# Reading a minibinder's interface with pyridoxamine 5'-phosphate oxidase

A tryptophan on one of the target's helices offers its broad ring to the binder, with a phenylalanine, a leucine and an arginine close by. The target is pyridoxamine 5'-phosphate oxidase from a Chloroflexota bacterium, possibly just one domain of it, and the binder is an 88-residue miniprotein. Nothing here is measured in a laboratory: the structures are predicted, and each effect is judged from the computed interface.

Target sequence: MKLHGPWSSEEIQRFLKETTIPMQIAVNDTNTNPLLISLWFISDGLSLWCATQSSAKILRHLQSHPVCGFQISPETMPYRGVRGQARVTLSDDDGPGILETLVDKYIAEQESDFSRWLLARKDTEIAIKLEPLKITSWDYSPRMNKKIVGNDI

Starting binder: SKEPRLFVSINGGESKEILLTKLEGKQAVLYIKGEKEPYILDEDSSEAAMFNELLEMAKDPEQHEQGLRYIALFLNYNFNEIYVRFVV

The binder's first helix lays E47 and M50 against that tryptophan, target W117. Its second helix presents Y70, L73, F74 and Y77 to the surface around target F114 and W117, and the following loop brings N80 alongside a target strand. Each variant is made from the best design so far, called the reference, and compared with it.

## The outskirts and the two helices

What happens with T21V, in the binder's second strand, together with E43K, in a loop? The pair is predicted to be tolerated, and the reference stays. Neither position has a steady target contact before or after, which may be why even a charge reversal makes little difference.

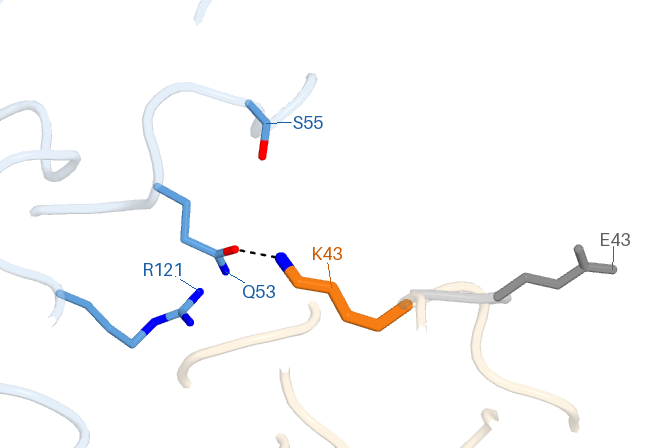
Binder E43K with target Q53, S55 and R121, showing the old side chain in gray, the new one in orange and target residues in blue. In every panel, a dashed line is a polar contact in that particular model; a bond that most other predictions lack is treated as absent in the text.

What about Y77N, in the second helix? Computed binding falls sharply. The tyrosine rests against target W117 and L118 and hydrogen-bonds to target Q53 and E125. Asparagine is polar too, but probably too short to do both jobs, and the model can no longer place the binder reliably.

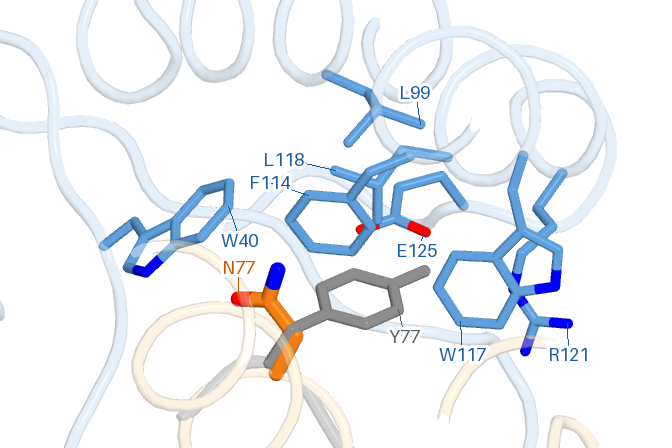
Y77N laid onto the earlier pose, with target W117, L118, R121 and E125.

How does the design respond to L54K in the first helix plus L73A in the second? It is far less likely to bind, by the model, and its position becomes uncertain. L54 only grazes target F114, while L73 lies against target W40 and F114. A charge beside this nonpolar patch or a gap within it could be responsible, and the variant cannot tell us which.

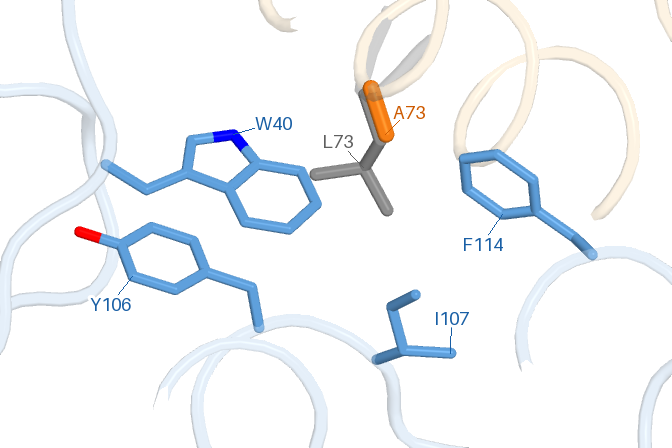
L73A laid onto the earlier pose, with target W40, Y106, I107 and F114.

Back at position 77, what does Y77V do? It is expected to hurt, though less than asparagine. Valine is nonpolar, but has neither the ring that meets target W117 and L118 nor the hydroxyl for hydrogen bonding. Again, no dependable pose emerges.

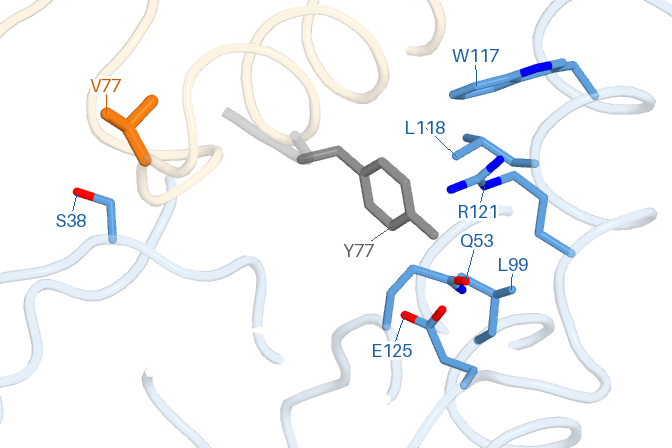
Y77V laid onto the earlier pose, with target Q53, W117, L118 and E125.

## The second helix and its adjoining loop

What follows from combining Y70F in the helix with N80P in the loop? Computed binding goes up, and this variant becomes the reference. F70 gives up tyrosine's hydrogen bonds to target E109 and S112 but touches both, along with target F114, while binder R69 gains a salt bridge to target E109. P80 keeps the contact with target I37 and the backbone hydrogen bond to target S38, and also reaches target L39. This comparison alone cannot divide the credit.

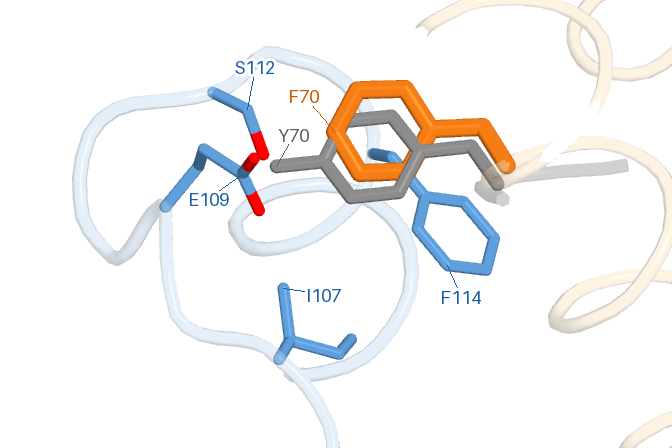
Y70F with target I107, E109, S112 and F114.

Suppose an aromatic ring replaces a leucine, as in L73F? Predicted binding is about the same, so leucine stays. The ring keeps target W40 and F114 and adds target L118, but the binder shifts: F70 trades target E109 and S112 for target W40 and I107, and R69 loses its salt bridge. Gains and losses may cancel.

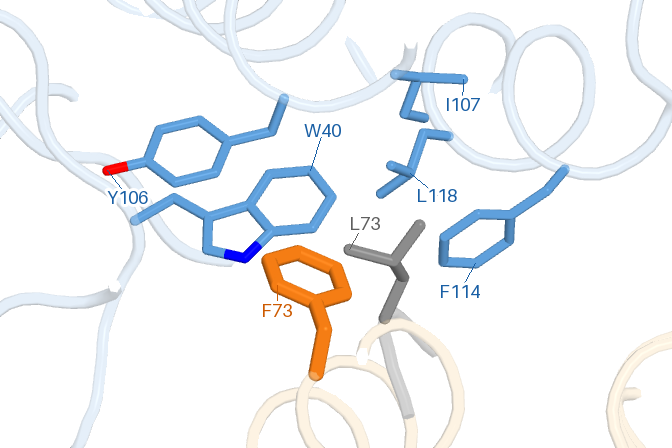
L73F with target W40, F114 and L118.

What if E53L in the first helix accompanies F74D in the second? The combination is predicted to be severely damaging, with no convincing placement of the binder. E53L removes a negative charge near the similarly charged target D113, while F74D puts one where a ring lay against target F114 and W117. Burying an acid is the likelier problem, although neither replacement is tested alone.

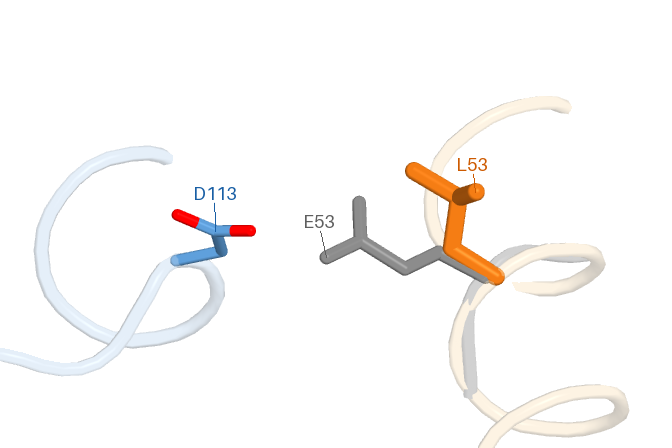
E53L laid onto the earlier pose, with target D113.

How does the loop take P80A? Computed binding goes down. The binder adopts a different pose, in which alanine touches target P22 and S38, without proline's contacts to target I37 and L39 or its backbone hydrogen bond. Proline's ring probably fits this strand better than a lone methyl group.

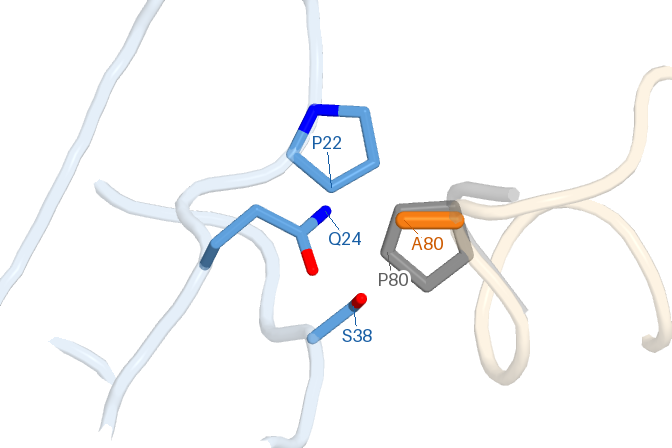
P80A with target P22, Q24 and S38, the old binder laid onto the new pose.

And L73Y, just one hydroxyl beyond phenylalanine? This replacement is expected to hurt. The binder shifts much as it does with L73F, but tyrosine keeps only target W40 and loses target F114. Since a plain ring is tolerated, the hydroxyl seems a poor match for this nonpolar spot.

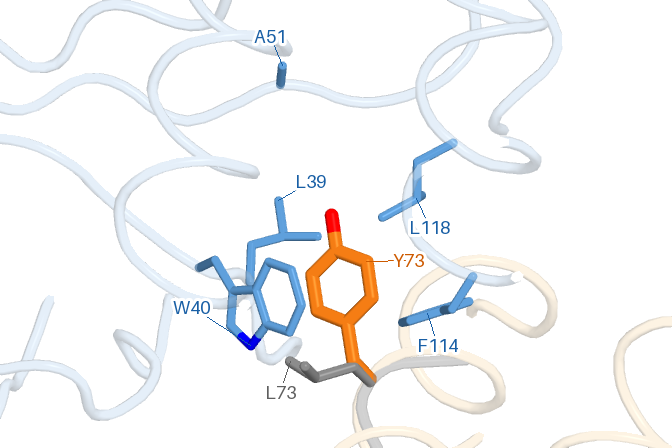
L73Y with target W40, F114 and L118, the old binder laid onto the new pose.

What does a positive charge do when introduced by F70K? By the model, the variant is less likely to bind. Lysine forms a salt bridge with target E109, but binder R69 loses its own, and the ring's packing against target S112 and F114 disappears. Apparently one ion pair merely replaces another, at the cost of nonpolar contact.

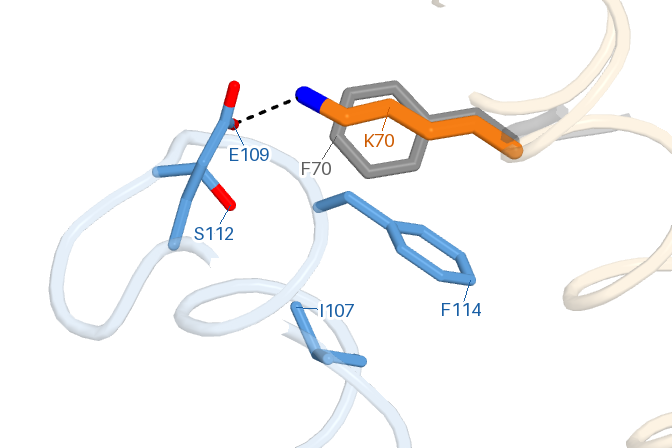
F70K with target I107, E109, S112 and F114.

## The second strand and the rim around target W117

Returning to the strand, what comes of T21M? It is predicted to be strongly advantageous and gives us a new reference. Like threonine and valine here, methionine has no lasting contact with the target. Elsewhere, binder E47 gains packing against target R121, and binder Y77 exchanges target W117 for target L99. These small changes do not explain so large an effect.

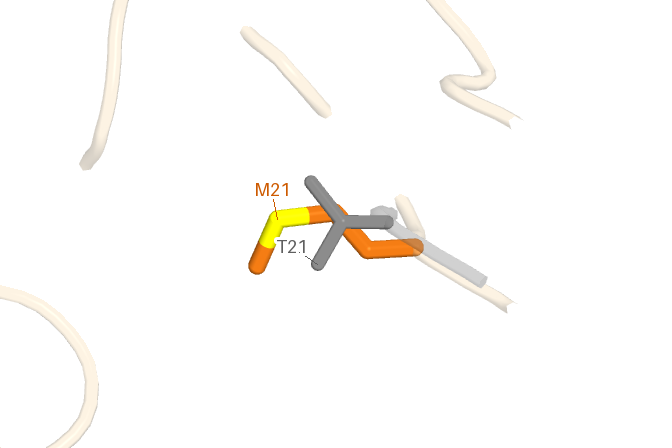
T21M, with no target residue close enough to be drawn.

What about N78V, at the end of the second helix? It is expected to help, and is carried forward. Asparagine only brushes target W117 and R121, and valine only the former. However, binder L54 now settles against target F114, while binder Y77 returns from target L99 to target W117 and hydrogen-bonds to target R121. E47 loses its added packing. The benefit may therefore be indirect, through the seating of neighbouring side chains.

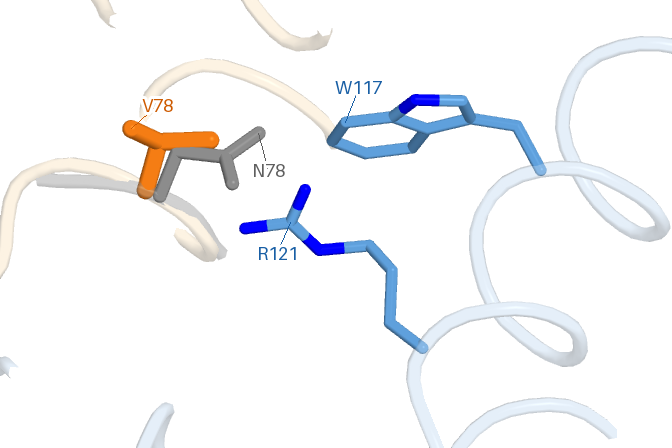
N78V with target W117 and R121.

How does S46L fare in the first helix? Computed binding drops. Serine hydrogen-bonds to target W117, and with leucine a bond is made through the backbone. A small polar side chain may suit this rim better than a bulky nonpolar one, though the contacts say little more.

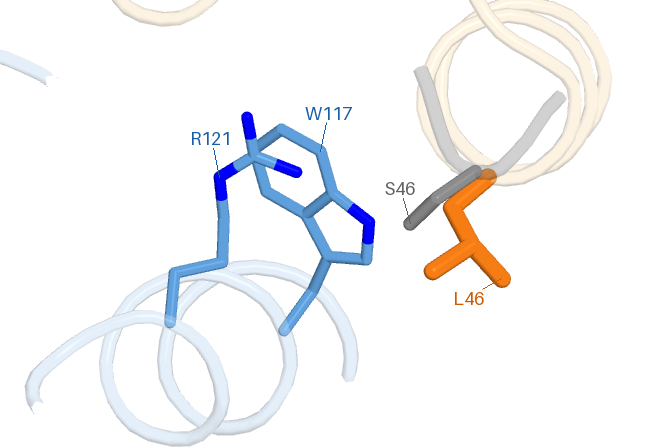
S46L with target W117 and R121.

## The target's strand and charged edges

What happens when P80H puts histidine in the loop? The model makes this variant far less likely to bind. In the reference, proline nestles against target I37, L39 and I58. Histidine touches target P22, S38, L39 and W40 and hydrogen-bonds to the target backbone, but in a different pose. As with alanine, the new contacts apparently fail to repay the loss of the original arrangement.

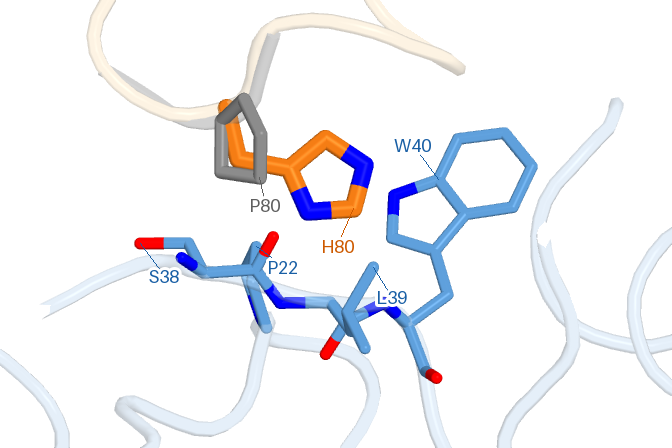
P80H with target P22, S38, L39 and W40, the old binder laid onto the new pose.

What if F70Y restores the starting residue? The replacement is predicted to be tolerated, and the reference keeps phenylalanine. Both rings lie against target S112 and F114, with tyrosine also touching target I107 and hydrogen-bonding to target E109. The hydroxyl seems optional, which points toward N80P as the source of the earlier joint gain, although the background has since changed.

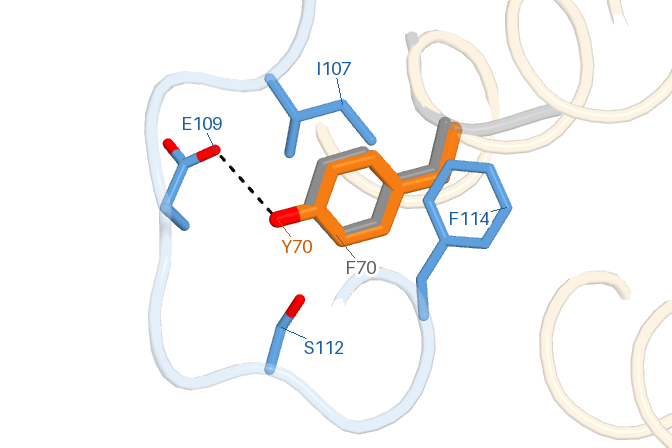
F70Y with target I107, E109, S112 and F114.

In another binder loop, what does N11M bring? Computed binding holds about level, and the replacement is not kept. Asparagine skims target L36, whereas methionine rests on target L35, a contact that appears to add little.

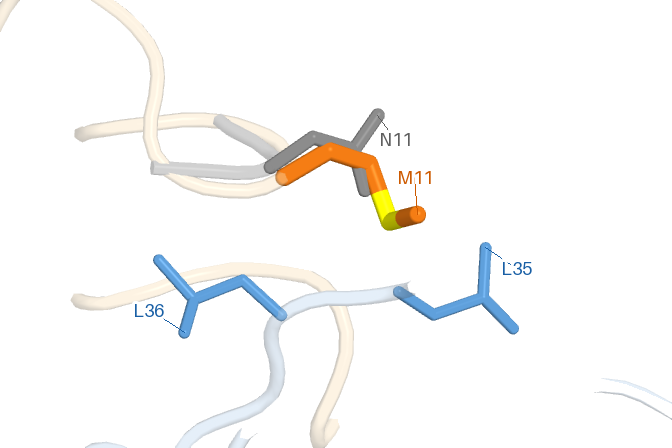
N11M with target L35 and L36.

What is the effect of E47R with F70I, one on each helix? Together they are predicted to be damaging. R47 still touches target W117, but the salt bridge to target R121 becomes a meeting of like charges. I70 retains only target F114, and binder R69 loses its salt bridge as well. Either replacement could account for the decline.

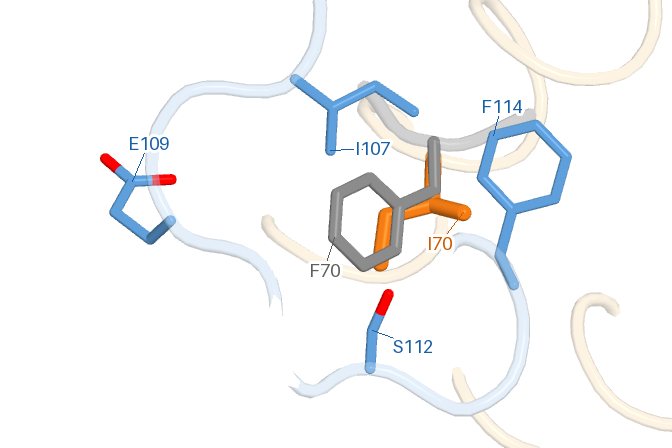
F70I with target I107, E109, S112 and F114.

And if the loop carries N11H? Predicted binding is essentially unchanged, as is the reference. Like asparagine, histidine makes only glancing contact with target L36, suggesting that this position is peripheral.

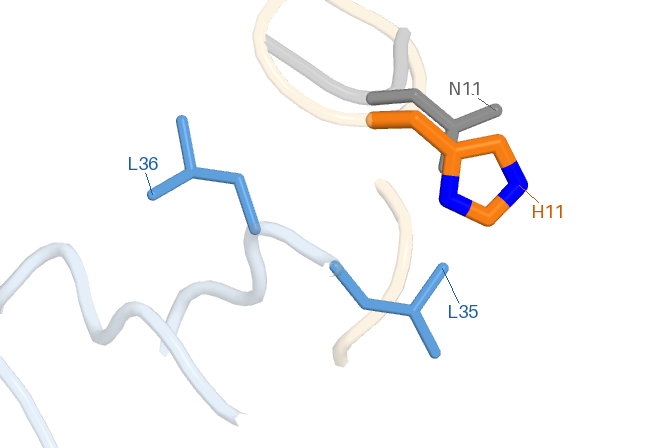
N11H with target L35 and L36.

## The interface as a whole

The best design carries T21M, Y70F, N78V and N80P. By the model, it is far more likely to bind than the starting design, and its interface is predicted with confidence.

Final binder: SKEPRLFVSINGGESKEILLMKLEGKQAVLYIKGEKEPYILDEDSSEAAMFNELLEMAKDPEQHEQGLRFIALFLNYVFPEIYVRFVV

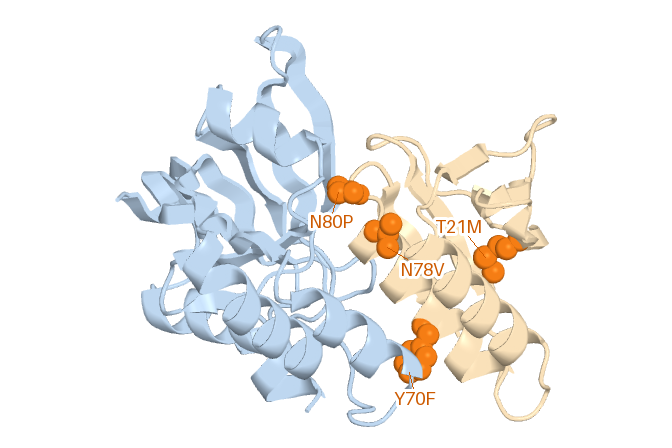
The final complex, with the target in pale blue, the binder in pale orange and side chains that differ from the start as orange spheres.

So what does this target want? The predictions favor a nonpolar face over target W40, F114, W117 and L118, supplied by binder M50, L54 and F74, with phenylalanine or tyrosine at 70 and leucine or phenylalanine at 73. They favor tyrosine at 77, which combines ring packing with hydrogen bonds to target Q53, R121 and E125, and proline at 80 against the target strand. Around the edge, the favored design keeps a small polar S46 and pairs binder E47 and R69 with target R121 and E109, respectively. Binder M21 and V78 are also expected to help, despite little or no direct contact.

The predictions argue against short side chains at 77, tyrosine at 73, lysine at 70, leucine at 46, and alanine or histidine at 80. Less certainly, because the evidence comes from paired replacements, they discourage charges or gaps in the nonpolar face and a positive charge opposite target R121.